Q: The target is oligosaccharyl transferase subunit ost3/OST6 from Mortierellaceae, possibly just one domain of it: MPFMALAQAPDPLSDKIAVLQATAMAHNGIIQLDSNSFDNMLSKPRNYSVVVLFTAMSPEFKCIPCKNFDPEFKLVASSWSKIPDRKRLFFGIVDFKDGQQVFQKFGMVSAPSLLYFPTGDSNQELPDFDRFDFNSR

The starting binder is a nanobody, numbered sequentially rather than by an antibody scheme: QVQLVESGGGLVRPGGSLRLSCAASGSSIKDFVMGWYRQAPGKQRELVARITILGSTKYADSVKGRFTISRDNAKNAVYLQMNSLKPEDTAVYYCNARDFSGSGDDYWGQGTQVTVSS

Predicted complex (target, then binder):
Amino acid sequence: MPFMALAQAPDPLSDKIAVLQATAMAHNGIIQLDSNSFDNMLSKPRNYSVVVLFTAMSPEFKCIPCKNFDPEFKLVASSWSKIPDRKRLFFGIVDFKDGQQVFQKFGMVSAPSLLYFPTGDSNQELPDFDRFDFNSR
Amino acid sequence: QVQLVESGGGLVRPGGSLRLSCAASGSSIKDFVMGWYRQAPGKQRELVARITILGSTKYADSVKGRFTISRDNAKNAVYLQMNSLKPEDTAVYYCNARDFSGSGDDYWGQGTQVTVSS
């Protein structure tokens, strides 16, 4: 190669999305999270959306709703991963044993809980999420 | 199965302080989200303060900076320190326990009356 063209600097958001896509592909649409990887994935700016399942699967909790919902969440995530993506949406799971700092930061009062994090172009902290309660009644 | 008993209520003048206690029995509260609710005459029961199993707290806006919730898992008890009391804090105060694991039902105490009056 007699000369080199100037390389464009990598776009950090494009690199981040590529890593998330590869991780999701390797795990049937699921990105397993601990406290550090949660903070990295949800950091702003963010040009993708994330649905995160907060769960507690350790036996000491005896969380029947967690056990019942886990396969349903994974089914939705795997089905989504097979659709040609016009929206950038990722599915994460954070278990209490691996994500206590995140559970504490969000003041989580129960498991399982489902939070949706839309795109965010600013340094706004997670005020923009929807919560779904699985344990009504 | 947990049973909750509140104490520490009473009559106090504006600007005074009270400390409510909630004694739990039957099960350890370590895996329960604990809370204080209140119900004033003619109003619906409202959250005053709650504390999660990891110690994160939430307060109603009307009590922020004046009330402090705390828990002592070793004594199986929850407290509400109430400072700078106002007539609008007059209510029956209830202790609440909710299992973190999402088992559904809340457990409630019988309530303790707090009256703030001249």
């Amino acid at each position: 190669m007699p000369f080199m063209a100037l390389a464009q600097a990598p776009d950090p958001l494009s690199d981040k999305i590529a890593v998330l896509q590869a991780t999701a592909m390797a795990h049937n649409g699921i990105i397993q999270l601990d406290s550090n990887s949660f903070d990295n994935m949800l950091s702003k700016p963010r040009n993708y959306s994330v649905v995160v399942l907060f769960t507690a699967m350790s036996p000491e909790f005896k969380c029947i709703p967690c056990k019942n919902f886990d396969p349903e969440f994974k089914l939705v995530a795997s089905s989504w991963s097979k659709i040609p993506d016009r929206k950038r949406l990722f599915f994460g799971i954070v278990d209490f044993k691996d994500g206590q700092q995140v559970f504490q930061k969000f003041g989580m009062v129960s498991a399982p809980s489902l939070l949706y994090f839309p795109t965010g172009d600013s340094n706004q902290e997670l005020p923009d999420f929807d919560r779904f309660d699985f344990n009504s009644r | 199965q947990v049973q909750l008993v509140e104490s520490g209520g009473g009559l106090v003048r504006p600007g005074g302080s009270l400390r409510l206690s909630c004694a739990a029995s039957g099960s350890s509260i370590k895996d329960f989200v604990m809370g204080w609710y209140r119900q004033a005459p003619g109003k619906q029961r409202e959250l005053v303060a709650r504390i999660t199993i990891l110690g994160s707290t939430k307060y109603a806006d009307s009590v922020k900076g004046r009330f402090t919730i705390s828990r002592d898992n070793a004594k199986n008890a929850v407290y509400l320190q109430m400072n700078s009391l106002k007539p609008e804090d007059t209510a029956v105060y209830y202790c609440n326990a909710r299992d973190f694991s999402g088992s559904g039902d809340d457990y409630w105490g019988q309530g303790t009356q707090v009256t703030v009056s001249s």

Where do they meet?

A: Around target F61, F96 and F103 and the loop from G107 to A111. In the binder's CDR3, F100 lies among those phenylalanines and hydrogen-bonds to the target's A111 backbone. In CDR2, I53 and L54 meet target F96, while L54 and S56 hydrogen-bond to target Q104. All structures and binding effects here are computed, not measured.

Q: Is D99→N in the binder's CDR3 worth making?

A: Probably, yes. A large gain in binding is predicted. Neither side chain keeps contact with the target. Elsewhere, binder I53 gains target F61, and binder G102 loses its hydrogen bond to target N135. Removing the charge may help the loop settle, though the contacts don't establish that. This variant becomes the parent sequence, the one to beat.

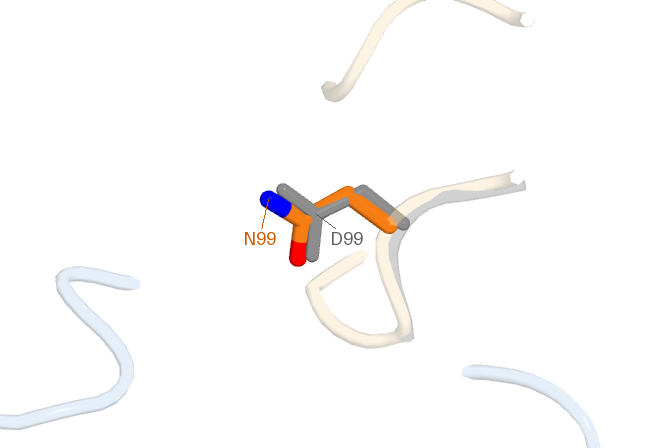
Binder D99→N, with no target residue near enough to draw; close-ups show old side chains in gray, new ones in orange and target residues in blue. Each close-up shows one of several predicted models, with close polar atoms joined by dashes; only those that persist from model to model count as bonds in the text.

Q: How should D31→Y/I53→V/D106→S rank against the parent sequence?

A: Below it, in predicted binding. In CDR1, Y31 adds target E60 to the F61 contact that aspartate made. The shorter V53 loses target F61 and only grazes F96, while binder position 106 stays out of contact. Thinner hydrophobic packing at 53 is a plausible cause, but it isn't isolated.

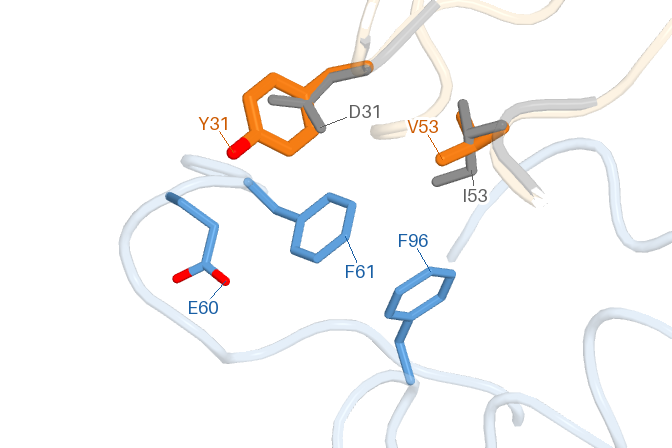
Binder D31→Y/I53→V beside target E60, F61 and F96.

Q: Does I53→V/F100→I/S101→K bind more tightly than the parent sequence?

A: No; predicted binding is far weaker. The variant has no reliable placement, so its contacts are unknown. It shortens binder I53, removes the ring that reached the target's phenylalanines, and puts a long, charged side chain where serine met target C63. Any of these could hurt.

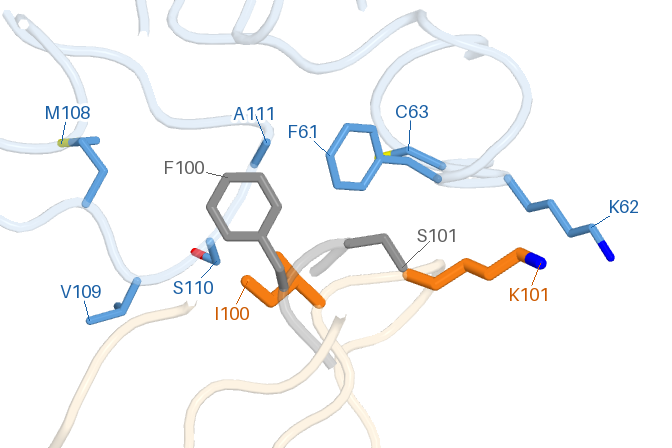
Binder F100→I/S101→K laid onto the parent's pose, near target F61, C63 and V109.

Q: In which direction does S101→V alone push binding?

A: Upward, by prediction. Valine keeps serine's contact with target C63 and adds F61. A branched, nonpolar side chain probably covers this hydrophobic patch better than a small hydroxyl group does. V101 joins the parent sequence.

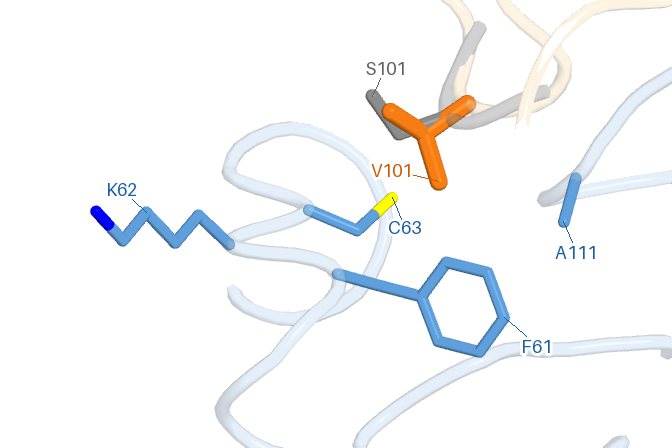
Binder S101→V beside target F61, K62, C63 and A111.

Q: Is the neighboring G102→S worth making?

A: Not for binding; little change is expected. Glycine already shares a backbone hydrogen bond with target A111. Serine keeps it and adds a side-chain bond to the same backbone, while binder V101 reaches target P65. The new bond may only repay the cost of taking the hydroxyl out of water. The parent sequence stays.

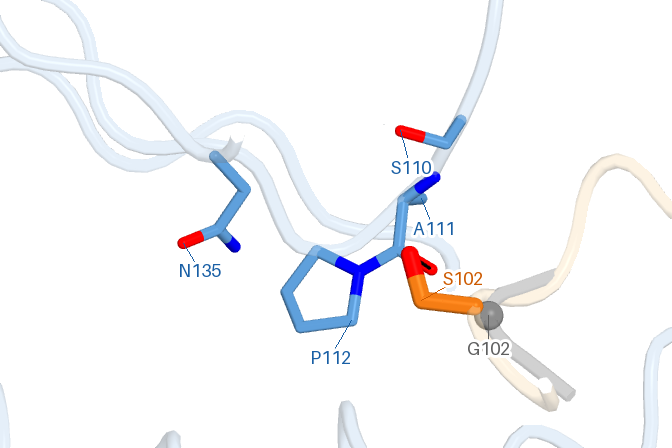
Binder G102→S beside target S110, A111, P112 and N135.

Q: Where does V101→I/G102→S/S103→G rank against the parent sequence?

A: Above it, in the predictions. Binder I101 spans target F61, C63 and P65, and S102 again bonds to A111. Binder G103 brushes target N135, where serine had no lasting contact. Since G102→S alone changes little, fuller packing by isoleucine or loop freedom from glycine may be responsible, but their effects aren't separated. All three substitutions enter the parent sequence.

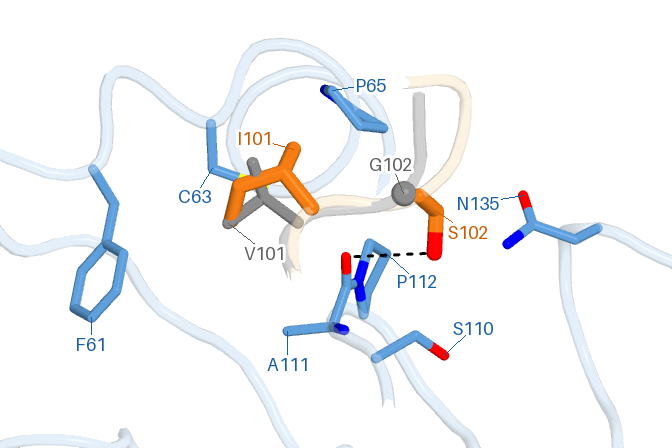
Binder V101→I/G102→S near target F61, C63, P65 and A111.

Q: Is binding tighter with S56→T/N99→D/F100→V?

A: No; it is predicted to be much weaker, and no dependable complex emerges. The variant alters the serine that bonds to target Q104, restores the unfavorable aspartate at 99, and replaces the broad F100 ring with a small side chain. The reversal at 99 probably contributes, but the blame can't be divided.

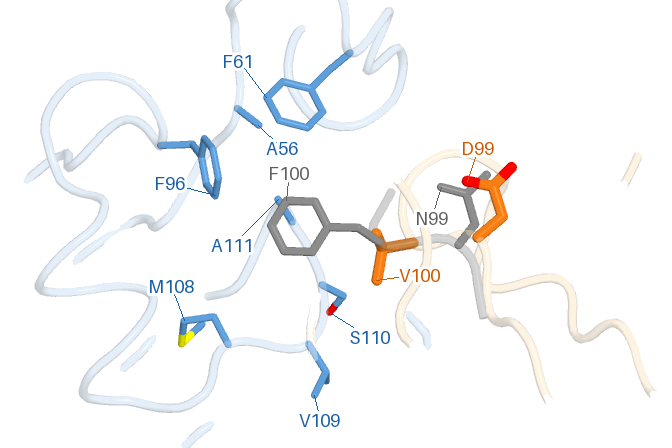
Binder N99→D/F100→V laid onto the parent's pose, near target F61, F96 and V109.

Q: Which way does S102→A move binding?

A: Essentially nowhere, as modelled. Alanine gives up the hydroxyl's bond to target A111, keeps the backbone bond and touches target F134. The hydroxyl therefore looks dispensable. The parent sequence keeps serine.

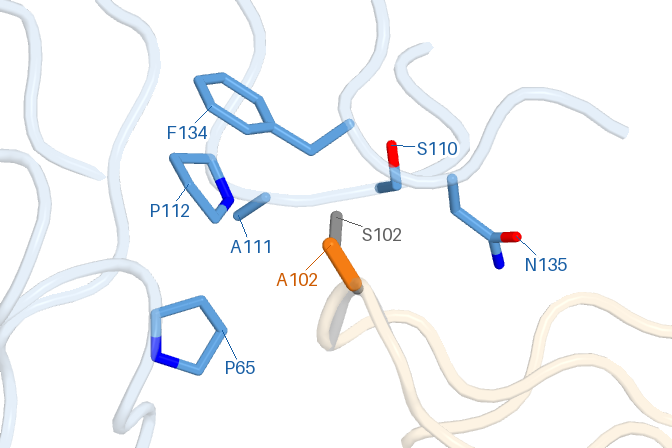
Binder S102→A near target A111, P112 and F134.

Q: Would I53→N/L54→F/F100→V be worthwhile?

A: Probably not; binding is predicted to fall steeply, with no trustworthy pose. In the parent, all three binder residues meet target F96. Making one polar, one bulkier and one smaller may dismantle that hydrophobic cluster, though no single substitution can be blamed.

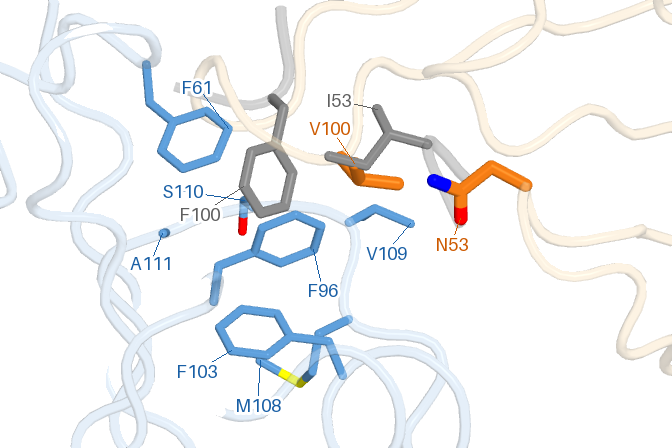
Binder I53→N/F100→V near target F61, F96 and F103.

Q: How does L54→K rank against the parent sequence?

A: Far below it in predicted binding, and its position on the target is uncertain. Leucine nestles among target F96, Q100, F103 and Q104, with its backbone bonded to Q104. Lysine would bring a charge against those aromatic rings and lacks leucine's branched shape, which likely explains the loss.

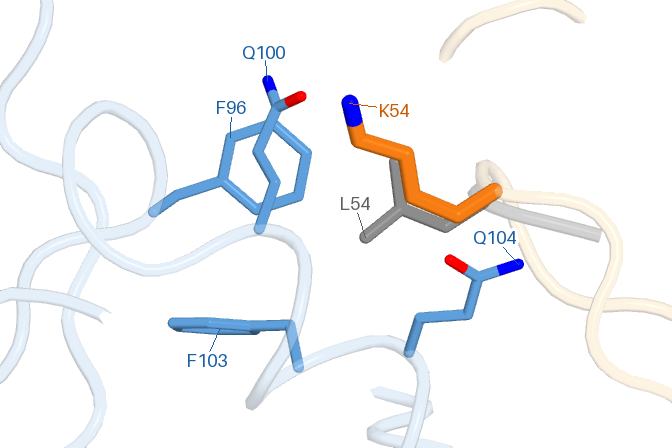
Binder L54→K laid onto the parent's pose, among target F96, Q100, F103 and Q104.

Q: Does R50→N/T52→S/S102→E tighten binding?

A: No; the prediction is much weaker binding. In CDR2, N50 loses arginine's contact with target V109, and S52 trades threonine's contact with G107 for a faint one with M108. Binder E102 keeps the A111 backbone bond, bonds to target S110 and lies along S110 to P112. Lost CDR2 packing or a partly buried glutamate could outweigh those additions.

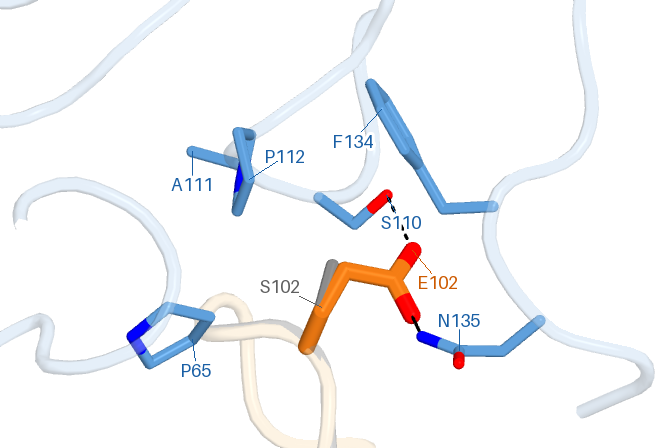
Binder S102→E beside target S110, A111 and P112.

Q: In which direction does R50→P push binding?

A: Neither way; it is predicted to stay put. Proline leaves target V109 and meets F129, as does binder K58. The new contacts may offset the old one, or position 50 may matter little. Arginine seems inessential, but remains in the parent sequence.

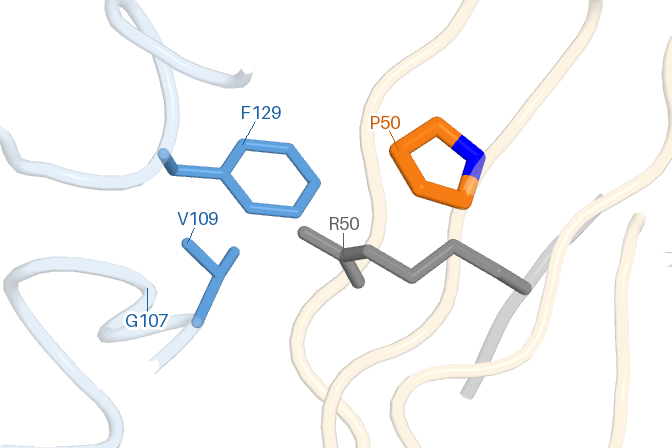
Binder R50→P near target G107, V109 and F129.

Q: Is there anything to gain from D31→F?

A: Not for binding; no real change is expected. Aspartate only skims target F61 in this parent, whereas phenylalanine rests against E60 and F61. Extra contact at this edge apparently earns little, so the substitution isn't kept. It also hints that the ring in the earlier D31→Y combination wasn't the main problem.

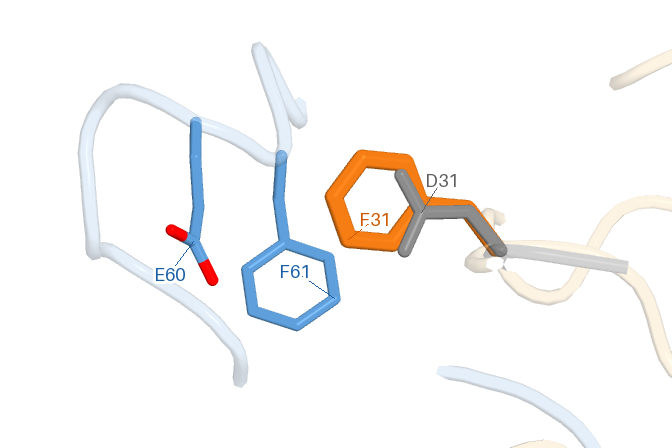
Binder D31→F beside target E60 and F61.

Q: Where should F100→Y rank relative to the parent sequence?

A: Far below it, by prediction, with no convincing bound arrangement. Binder F100 is surrounded by target F61, F96, F103, V109, S110 and A111. Tyrosine adds only a hydroxyl, but a snug, largely nonpolar pocket may offer it neither room nor a partner. Being aromatic isn't enough here.

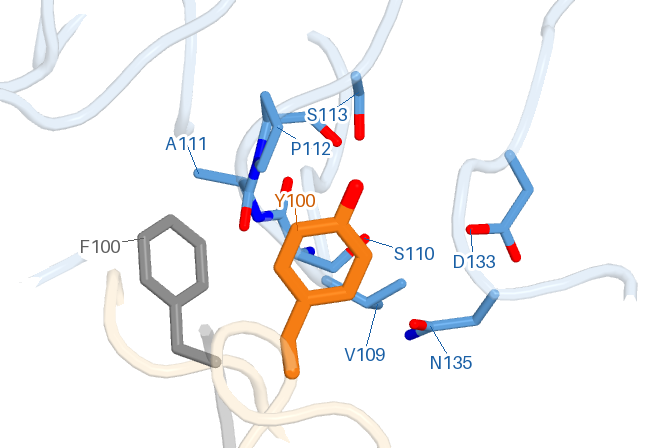
Binder F100→Y laid onto the parent's pose, near target V109, S110, A111 and P112.

Q: Does N99→L bind the target more tightly?

A: No; modelled binding is weaker. Asparagine lightly touches target V109, and leucine makes no sustained contact. That small difference explains little. With aspartate and leucine both behind asparagine, a neutral polar side chain may best support the shape of CDR3.

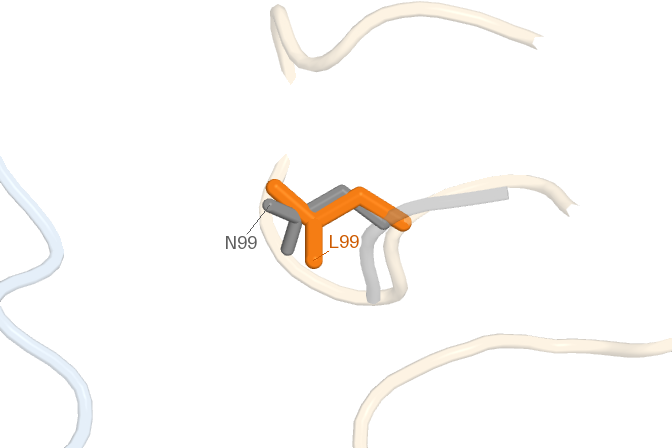
Binder N99→L, with no target residue near enough to draw.

Q: Which way does S102→R take binding?

A: Nowhere much, according to the prediction. Arginine loses the hydroxyl's bond, rests against target P112 and preserves the backbone bond to A111. Glycine, serine, alanine and arginine all share that bond and fare alike, suggesting that the backbone does the work here. The parent sequence is unchanged.

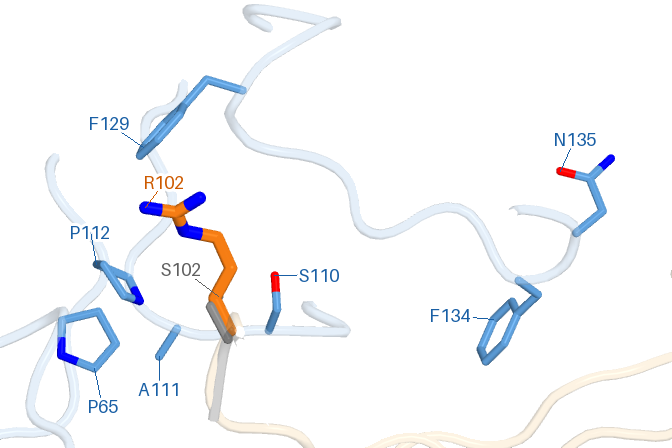
Binder S102→R near target A111, P112 and F134.

Q: Is D31→L/L54→F/S56→T worth making?

A: Probably not; a large drop in binding is predicted. Binder L31 meets target F61, but F54 loses target Q100 and the hydrogen bond to Q104, and T56 loses its Q104 bond too. In CDR3, F100 lets go of target F61 and I101 of P65. Bulkier CDR2 side chains may unseat the binder, though none is isolated.

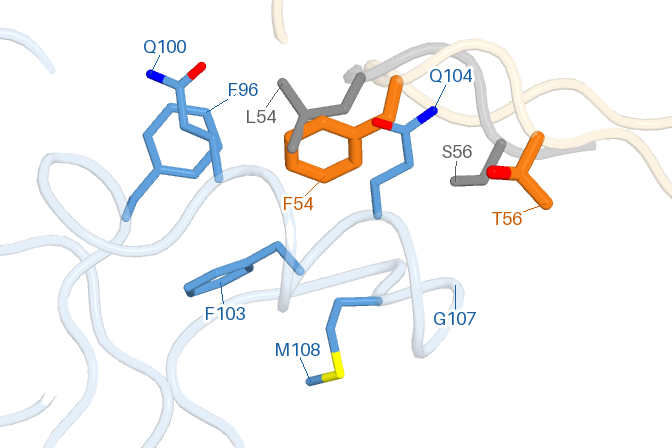
Binder L54→F/S56→T near target F96, Q100, F103 and Q104.

Q: How does T52→P rank against the parent sequence?

A: Far below it in predicted binding. Proline keeps target G107 and adds M108, but the binder shifts. Its V33 and R50 lose target V109, and L54 loses target F103, despite a new bond from binder S102 to target S110. Proline's constrained backbone may reshape CDR2 and pull its neighbors out of place.

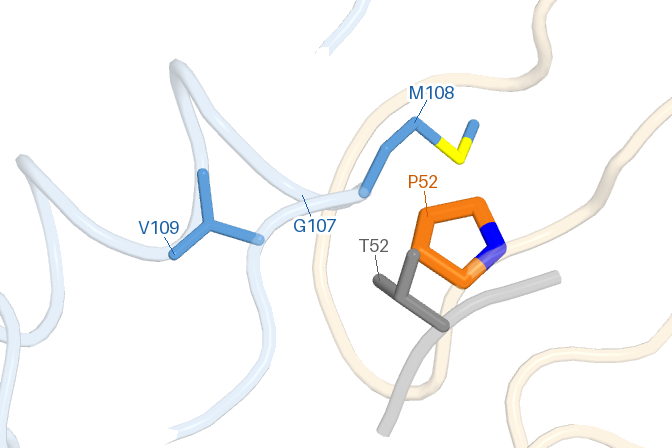
Binder T52→P beside target G107, M108 and V109.

Q: Which design comes out best overall?

A: The one carrying D99→N/S101→I/G102→S/S103→G, all in CDR3. It has a confidently modelled interface and is predicted to bind far better than the start.

Its sequence is: QVQLVESGGGLVRPGGSLRLSCAASGSSIKDFVMGWYRQAPGKQRELVARITILGSTKYADSVKGRFTISRDNAKNAVYLQMNSLKPEDTAVYYCNARNFISGGDDYWGQGTQVTVSS

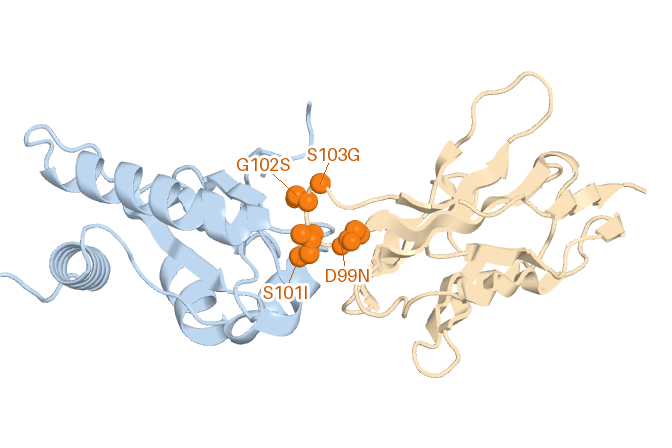
The whole final complex, with the target in pale blue, the binder in pale orange and side chains that differ from the start as orange spheres.

Q: What does this target want from a binder?

A: The predictions favor a closely fitted hydrophobic core: binder F100 among target F61, F96 and F103, L54 against F96 and F103, and I53 against F61 and F96. Beside it, position 101 prefers a branched nonpolar residue over target F61 and C63, with isoleucine in the best design. Hydrogen bonds frame this core, from binder L54 and S56 to target Q104 and from the backbone at 100 and 102 to target A111.

Asparagine is favored at binder 99 despite its scant contact, and threonine is the safest choice at 52. The evidence for I53, S56 and G103 comes only from combined substitutions. Positions 31, 50 and 102 tolerate some very different side chains without a predicted gain.

The predictions argue against tyrosine at 100, lysine at 54, proline at 52, and aspartate or leucine at 99. Every variant that replaces binder F100 or L54 fares far worse, and added contacts at the edges do not appear to compensate for a disturbed core.